# An antibody against an HTH hxlR-type domain-containing protein

A proline in a helix of the target, an HTH hxlR-type domain-containing protein, lies beneath a cluster of the antibody's heavy-chain side chains. The light chain meets a neighboring surface of loops and strands rich in arginine.

Target sequence: MKKTKLSSTNQVNKTYLEDVCMGAYALGIIGSRWKFSIFFYLKDRPMRFSELKQSVQGITERMLALNLTEMERDKLLTRTVFAEVPVRVVYELTPIGMALTPVWDQLGNWGMQHKDIVSEDESKSM

Starting antibody Fv: VH: QVQLVQSGAEVKKPGASVKVSCKASGYGFNEDWFHWVRQAPGQGLEWMGRIVPVGGFAKYAPRLQDRVTMTRDTSTSTVYMELSSLRSEDTAVYYCARTRTPKYDYWGQGTTVTVSS VL: DVVMTQSPLSLPVTLGQPASISCKSSQSLGSPPDFYLLNWFQQRPGQSPRRLIYWATNRDSGVPDRFSGSGSGTDFTLKISRVEAEDVGVYYCMQTVKIPYTFGQGTRLEIK

Predicted starting complex, target first:
């Protein structure tokens, strides 16, 4: 069924859904706090698996490998394998992965503001 | 096949600004890192900053961050470096470099900027 | 800032002889045993720089195998096993551990 007789309300709803779909798409790419933690260390320099495992608090080897595989699939980082004994694997953010920096910064800023509001409300309720 | 072509030499007075362009050829402009490095006459190399063209996100050397701006134009595959409030010690050759570790490292030909009264 | 110190600053070498350039950093550039964010560049007279070695030991594509990088922690070395006429130029080390990225002062290699 093709539109054409759609009202301005239907046009506004379509634009809203497209905006929400792009947000949902982005959340599907970055919506794991493990990916933020991995990003937090990789934004400064390339790191090997063991360095990330030691740095990211509470992550298991299985969860780290899973998230790195997903980030590589989504082109947020590259995985470089050096053929030596033992095998050395290095992870580095791609340019599009690095371009998430302002997105993560704004999310952190919003998180701080939200936490301040919730804490202030608790104090007033006492 | 991957080439970086920079804009021509410039002569500026102290206090002016200069904007150097760096046009990239080949594929992958939004997939690469771009850096600006300068070299004063008879001296070594100084890293000025980097930009990722996708999103236009830049990081600058702290010493220069108040005077340098790096931008890009994705439609022309071009990155820019603008340096303001020029001083005589800003006289240098300015290089752009395009990198994707481990794949490749490629440099423009350099742009001579001379700051003199 | 991470300070990178090269030695020697001038290196005259006879054709066909080996050359060795030292680079020392003011802090560790990575983690043992073998992951260090140290690059080596060559700048021939009148030319733009060219990367030779990345991450301390890895040769870039097209770099002759007479060039090799080694080192760990804060001490790094670029070696040329047999110097050729085309190797004349200035060699720089550079760290990418911390912004600002910083270069050594350069080592001028000349043929005696």
């Amino acid at each position: 069924m093709k539109k054409t007789k759609l009202s301005s309300t239907n046009q506004v709803n379509k634009t809203y859904l497209e905006d929400v779909c792009m947000g949902a798409y982005a959340l599907g790419i970055i919506g794991s706090r493990w990916k933020f933690s991995i990003f937090f260390y990789l934004k400064d320099r390339p790191m090997r698996f063991s360095e990330l495992k030691q740095s990211v608090q509470g992550i298991t080897e299985r969860m780290l490998a899973l998230n790195l595989t997903e980030m590589e699939r989504d082109k947020l980082l590259t995985r470089t394998v050096f053929a030596e004994v033992p095998v050395r694997v290095v992870y580095e953010l791609t340019p599009i992965g690095m371009a998430l920096t302002p997105v993560w910064d704004q999310l952190g800023n919003w998180g701080m503001q939200h936490k301040d509001i919730v804490s202030e409300d608790e104090s007033k309720s006492m | 096949q991957v080439q970086l072509v920079q804009s021509g030499a410039e002569v500026k007075k102290p206090g002016a600004s200069v904007k150097v362009s760096c046009k990239a050829s080949g594929y992958g402009f939004n997939e690469d890192w771009f850096h600006w490095v300068r070299q004063a006459p008879g001296q070594g190399l100084e890293w000025m900053g980097r930009i990722v063209p996708v999103g236009g996100f830049a990081k600058y050397a702290p010493r220069l961050q108040d005077r340098v701006t790096m931008t890009r134009d994705t439609s022309t595959s071009t990155v820019y470096m603008e340096l303001s409030s020029l001083r005589s010690e800003d006289t240098a050759v300015y290089y752009c470099a395009r990198t994707r570790t481990p794949k490749y490292d490629y440099w423009g030909q350099g742009t001579t900027v001379t700051v003199s009264s | 800032d991470v300070v990178m110190t090269q030695s020697p600053l001038s290196l005259p070498v006879t054709l066909g002889q080996p050359a060795s350039i030292s680079c020392k950093s003011s802090q560790s550039l990575g983690s043992p045993p073998d992951f260090y964010l140290l690059n080596w560049f060559q700048q021939r007279p009148g030319q733009s720089p060219r990367r030779l070695i990345y991450w301390a030991t890895n040769r870039d594509s097209g770099v002759p195998d007479r060039f090799s990088g080694s080192g760990s922690g804060t001490d790094f070395t670029l070696k040329i096993s047999r110097v050729e006429a085309e190797d004349v130029g200035v060699y720089y080390c550079m760290q990418t551990v911390k912004i600002p990225y910083t270069f050594g002062q350069g080592t001028r290699l000349e043929i005696k």

All complexes here are computer models, and all binding outcomes are predictions drawn from them, not measurements. Binder residues carry H: or L: for the heavy or light chain, and target residues have no prefix. Numbering is sequential along each chain. Each variant is made from, and compared with, the incumbent, the best design so far.

## The helix and the arginine-rich surface

Is the interaction likely to be reinforced by V to W at position H:52 together with F to Y at position L:35?

No, it is likely to be severely undermined. H:V52 in CDR-H2 rests on P95, while L:F35 in CDR-L1 nestles among P46, M47, R48, E51 and V90. The variant yields no reliable model of the complex, so crowding is only a guess, and neither mutation can be singled out.

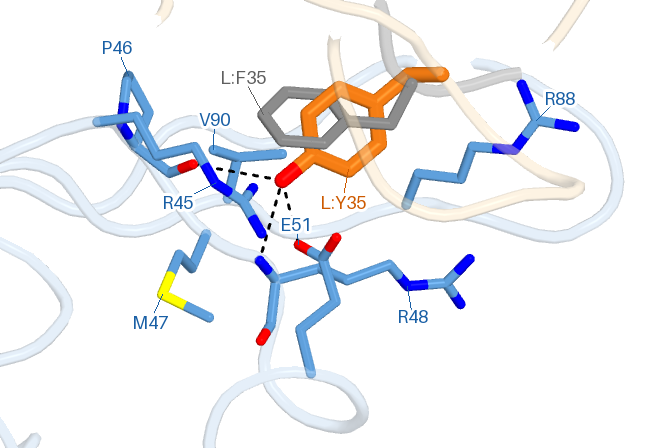
F to Y at position L:35, with the old side chain gray, the new one orange, and target residues including P46, R48 and V90 blue. Each close-up shows one of several predicted models, with close polar atoms joined by dashes; the text counts only contacts that most of the models share.

If you tried D to L at position H:32, what outcome for binding would you anticipate?

A steep decline is predicted. This CDR-H1 aspartate only grazes P95, and the leucine variant cannot be placed with confidence. So faint a contact does not explain the loss.

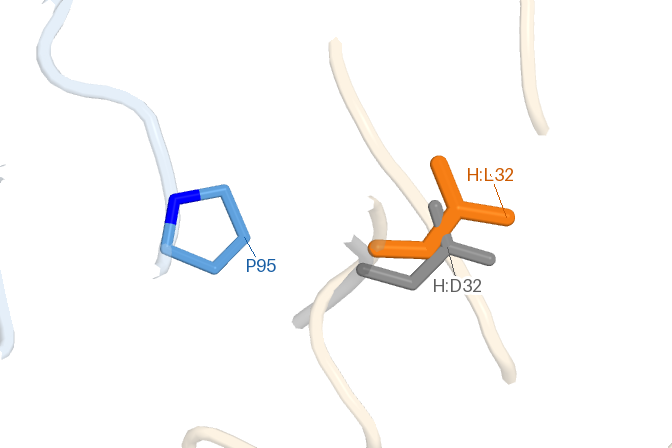
D to L at position H:32, beside target P95.

Is W to Y at position H:33 a neutral change as far as binding goes?

No, it is predicted to be beneficial, and it is carried forward. The CDR-H1 tryptophan lies against P95 and M98. Tyrosine keeps those contacts, adds T94 and hydrogen-bonds to the L93 backbone. A ring that offers both packing and a hydroxyl apparently outweighs the loss, in this model, of L:D34's backbone hydrogen bond to R88 and L:N58's contact with F82.

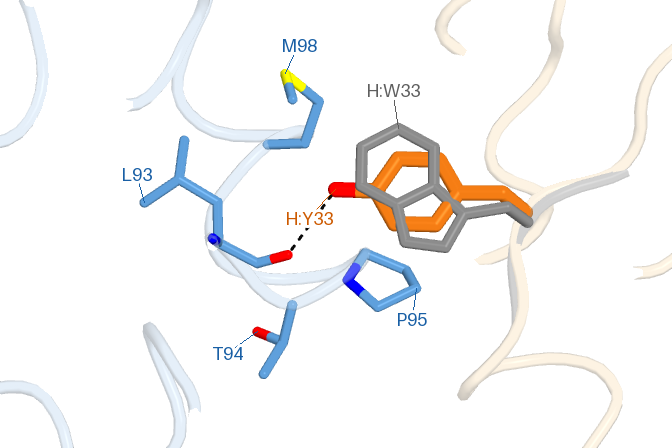
W to Y at position H:33, with target L93, T94, P95 and M98.

Does pairing P to D at position L:32 with T to E at position L:57 make the binder stickier?

Yes, it is modeled as stickier, and both mutations join the incumbent. In CDR-L1, proline hardly reaches R48, whereas aspartate forms a salt bridge with it, a hydrogen bond to S50 and a backbone hydrogen bond with E51. In CDR-L2, threonine has no steady partner, whereas glutamate forms a salt bridge with R88. L:F35 loses touch with E51. Matching acids to arginines plausibly explains the gain, though each mutation's share is unknown.

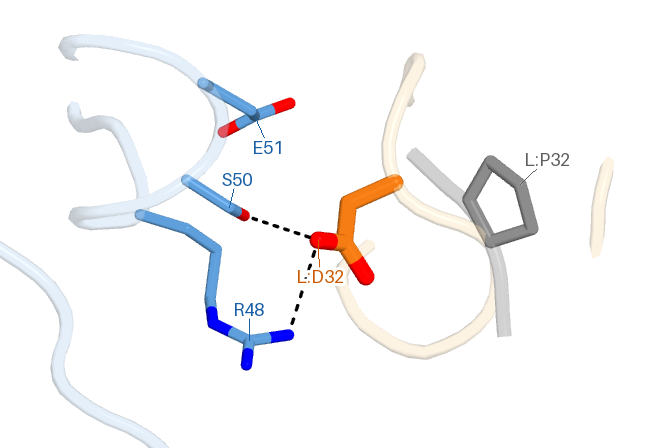
P to D at position L:32, with target R48, S50 and E51.

Which better describes a variant with N to D at position H:30 and D to F at position L:34: stronger than the incumbent, or weaker?

Much weaker, by prediction. H:N30 in CDR-H1 merely brushes P95, while L:D34 in CDR-L1 forms salt bridges with R48 and R88. Phenylalanine may fit this charged patch poorly, but no trustworthy structure emerges, and either mutation could be responsible.

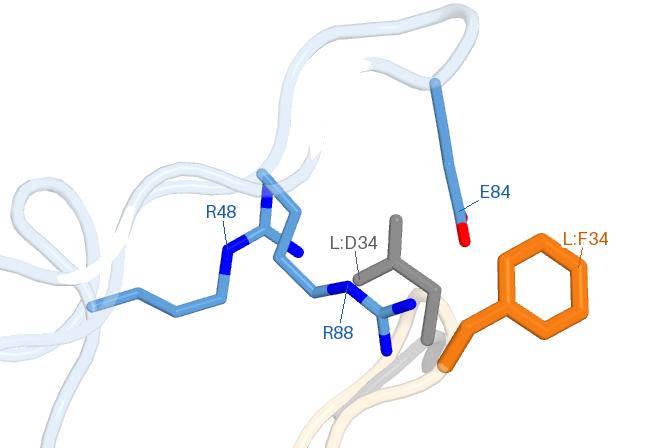
D to F at position L:34, with target R48, E84 and R88.

## Nonpolar contacts around P46 and P95

Is the interaction likely to be reinforced by L to F at position L:37?

No, it is likely to be greatly weakened. The CDR-L1 leucine sits against R45 and P46. A larger, rigid ring may not fit there, although the modeling gives no dependable arrangement to inspect.

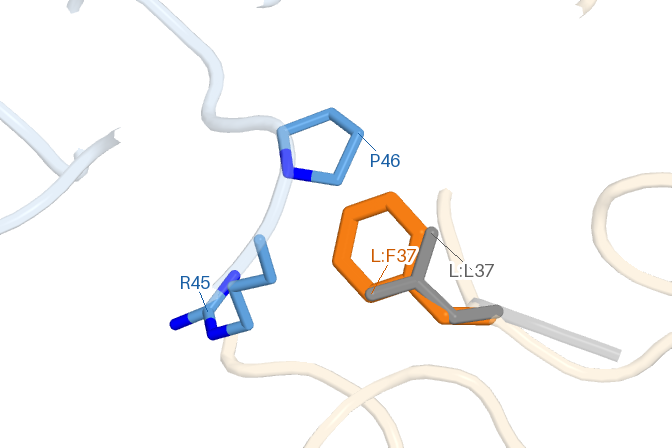
L to F at position L:37, beside target R45 and P46.

What would you anticipate for binding after V to A at position H:52?

A large predicted decline. Valine covers P95 and M98, but alanine reaches only P95, and nearby H:F57 loses contact with target P102. Trimming the side chain probably leaves a gap in the hydrophobic packing against the helix.

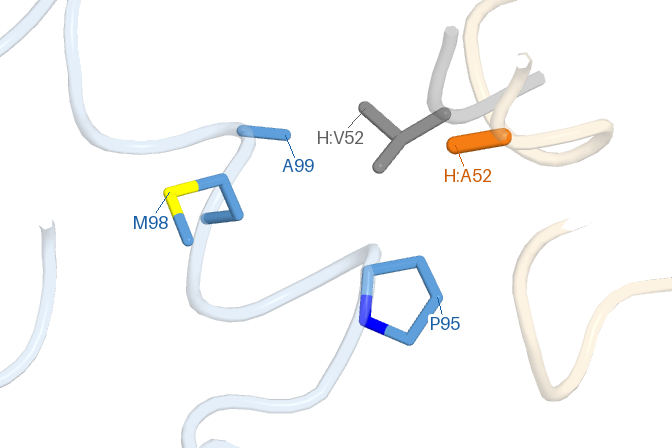
V to A at position H:52, with target P95, M98 and A99.

Is V to W at position H:54 neutral for binding?

No, it is computed to be highly detrimental. This CDR-H2 valine touches P95 and I96. Tryptophan retains I96 and reaches A99 but gives up P95, suggesting that the bulky ring cannot reproduce valine's close fit over the proline.

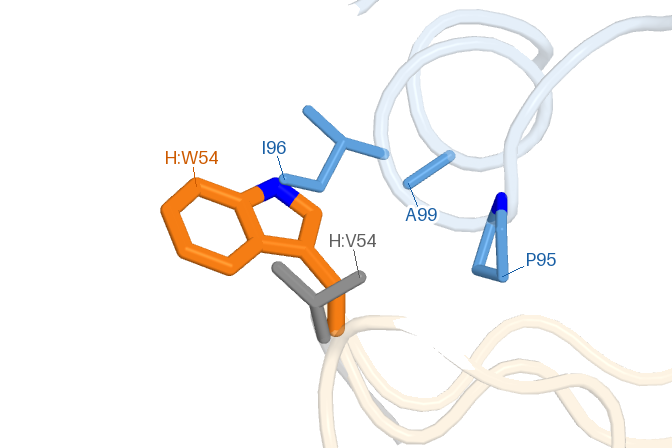
V to W at position H:54, with target P95, I96 and A99.

## The polar margins

Does D to S at position L:34 make the binder stickier?

No, it is predicted to be about equally sticky, so the incumbent keeps aspartate. Serine gives up the salt bridges to R48 and R88, yet still touches and hydrogen-bonds to R88. It also removes a negative charge near E84, which may offset the lost attraction.

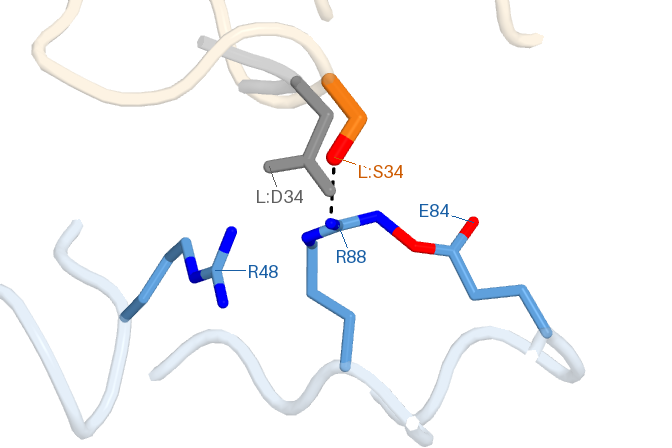
D to S at position L:34, with target R48, E84 and R88.

Does V in place of aspartate, D to V at position H:32, give a stronger binder than the incumbent or a weaker one?

A weaker one is predicted. Both side chains only skim P95, but with valine H:Y33 loses T94 and L:W55 loses T80. Since leucine also fares badly here, the aspartate may help hold CDR-H1 in shape.

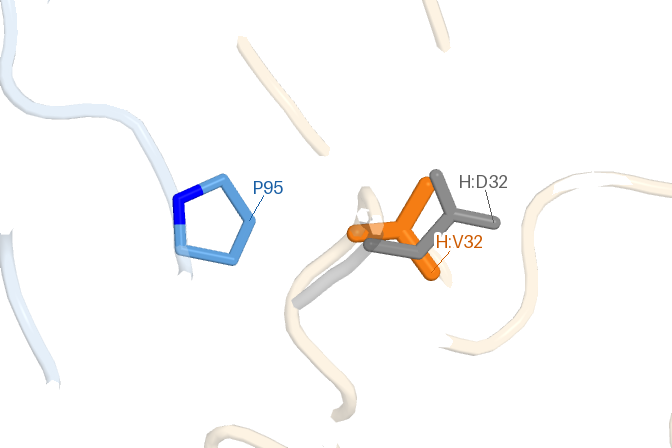
D to V at position H:32, beside target P95.

Is the interaction likely to be reinforced by V to Y at position L:97?

Yes, it is likely reinforced, and this variant becomes the incumbent. The CDR-L3 valine scarcely reaches D44 and R45, whereas tyrosine lies against R45 and makes a backbone hydrogen bond with it. Aromatic rings pack well along arginine, and the extra reach probably helps. L:D34 also no longer sits near the like-charged E84.

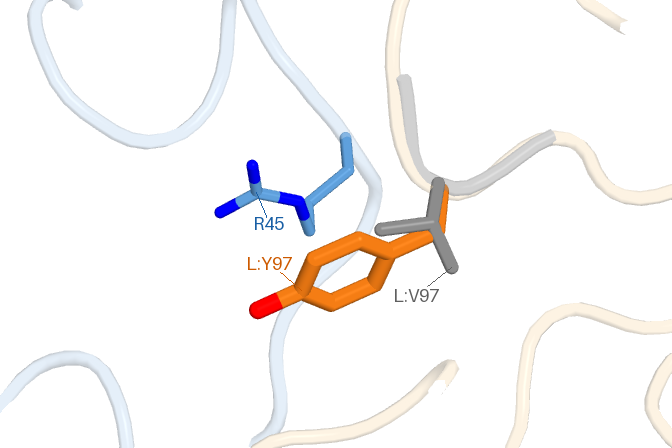
V to Y at position L:97, beside target R45.

## The P46 patch and the helix face

If you tried F to Y at position L:35 alone, what would you anticipate?

A predicted decline. Both rings contact P46, R48 and V90, and tyrosine adds a hydrogen bond to the P46 backbone. However, L:D32 loses its backbone hydrogen bond with E51, so accommodating the hydroxyl may shift CDR-L1. A new hydrogen bond need not be a net gain.

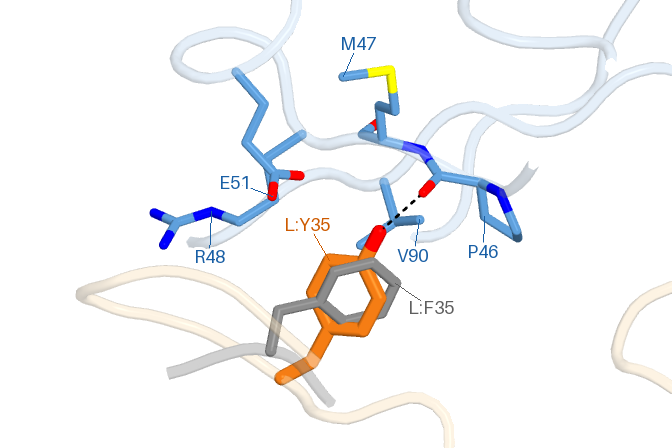
F to Y at position L:35, with target P46, R48, E51 and V90.

Is V to I at position H:52 a neutral change for binding?

No, it is expected to be detrimental. Isoleucine keeps valine's contacts with P95 and M98 but loses A99. Across the interface, the backbone hydrogen bonds of L:D32 and L:D34 disappear, as does the salt bridge from L:E57 to R88. Even a little extra bulk may tilt the antibody.

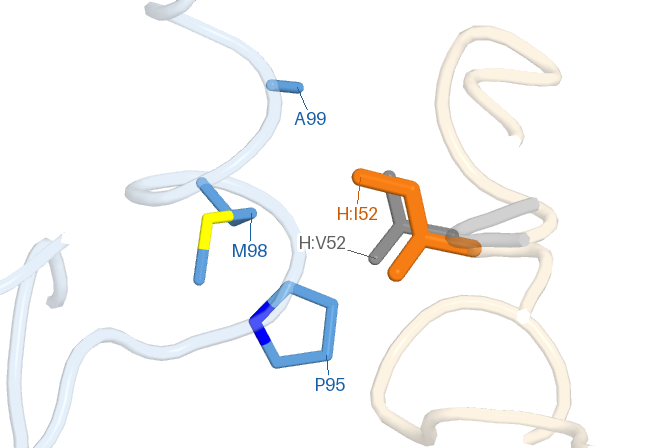
V to I at position H:52, with target P95, M98 and A99.

Does combining V to W at position H:54 with F to D at position L:35 make the binder stickier?

No, it is predicted to be far less sticky, and its placement is uncertain. H:V54 covers P95 and I96, and tryptophan there is already damaging alone. Aspartate also removes the ring resting on P46, R48 and V90, but its own cost cannot be separated out.

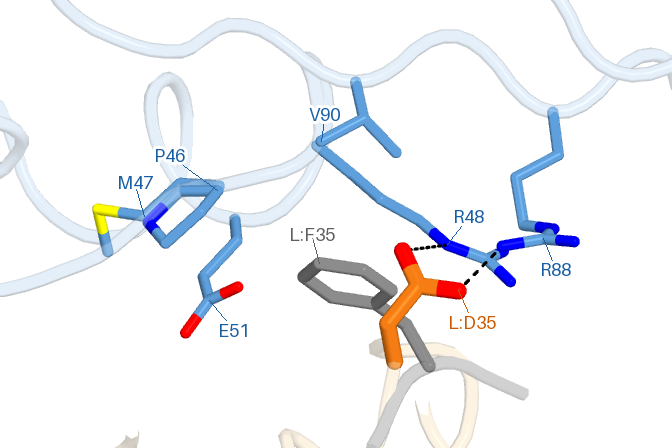
F to D at position L:35, with target residues including P46, R48 and V90.

With V to Y at position H:52 and P to R at position H:102, is the binder stronger than the incumbent or weaker?

Far weaker, the models suggest. Of valine's partners P95, M98 and A99, tyrosine retains only M98, which H:Y33 now loses. In CDR-H3, arginine touches T80 just as proline does, and elsewhere L:Y97 gains a hydrogen bond to R45. Disturbed helix packing fits the other results at H:52, though the arginine may contribute.

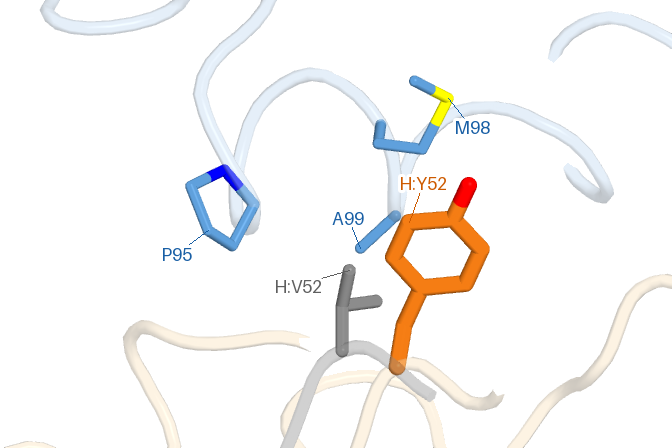
V to Y at position H:52, with target P95, M98 and A99.

## The whole interface

The best design overall carries H:Y33, L:D32, L:E57 and L:Y97. Its predicted binding is far better than that of the start, and its interface is modeled with moderate confidence.

Final sequence: VH: QVQLVQSGAEVKKPGASVKVSCKASGYGFNEDYFHWVRQAPGQGLEWMGRIVPVGGFAKYAPRLQDRVTMTRDTSTSTVYMELSSLRSEDTAVYYCARTRTPKYDYWGQGTTVTVSS VL: DVVMTQSPLSLPVTLGQPASISCKSSQSLGSDPDFYLLNWFQQRPGQSPRRLIYWAENRDSGVPDRFSGSGSGTDFTLKISRVEAEDVGVYYCMQTYKIPYTFGQGTRLEIK

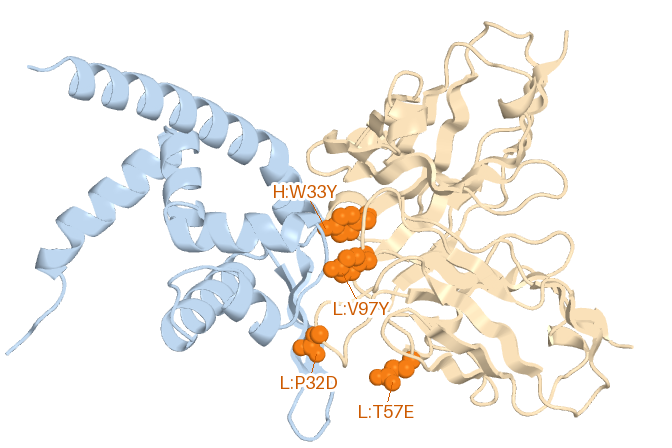
The final complex, with the target pale blue, the binder pale orange, and side chains that differ from the start as orange spheres.

On the helix around P95, the predictions favor tyrosine at H:33, which both packs and bonds to the target backbone, and compact valines at H:52 and H:54. Around P46, they favor phenylalanine at L:35, leucine at L:37 and a tyrosine at L:97 that reaches R45. Acids at L:32 and L:57, tested only together, complement R48 and R88. H:F57 and L:W55 supply further aromatic packing but are never varied, while L:34 accepts aspartate or serine.

The predictions argue against shrinking or enlarging H:52, placing large rings at H:54 or L:37, adding polarity at L:35, and replacing H:D32 with a hydrophobic residue, however slight its contact looks.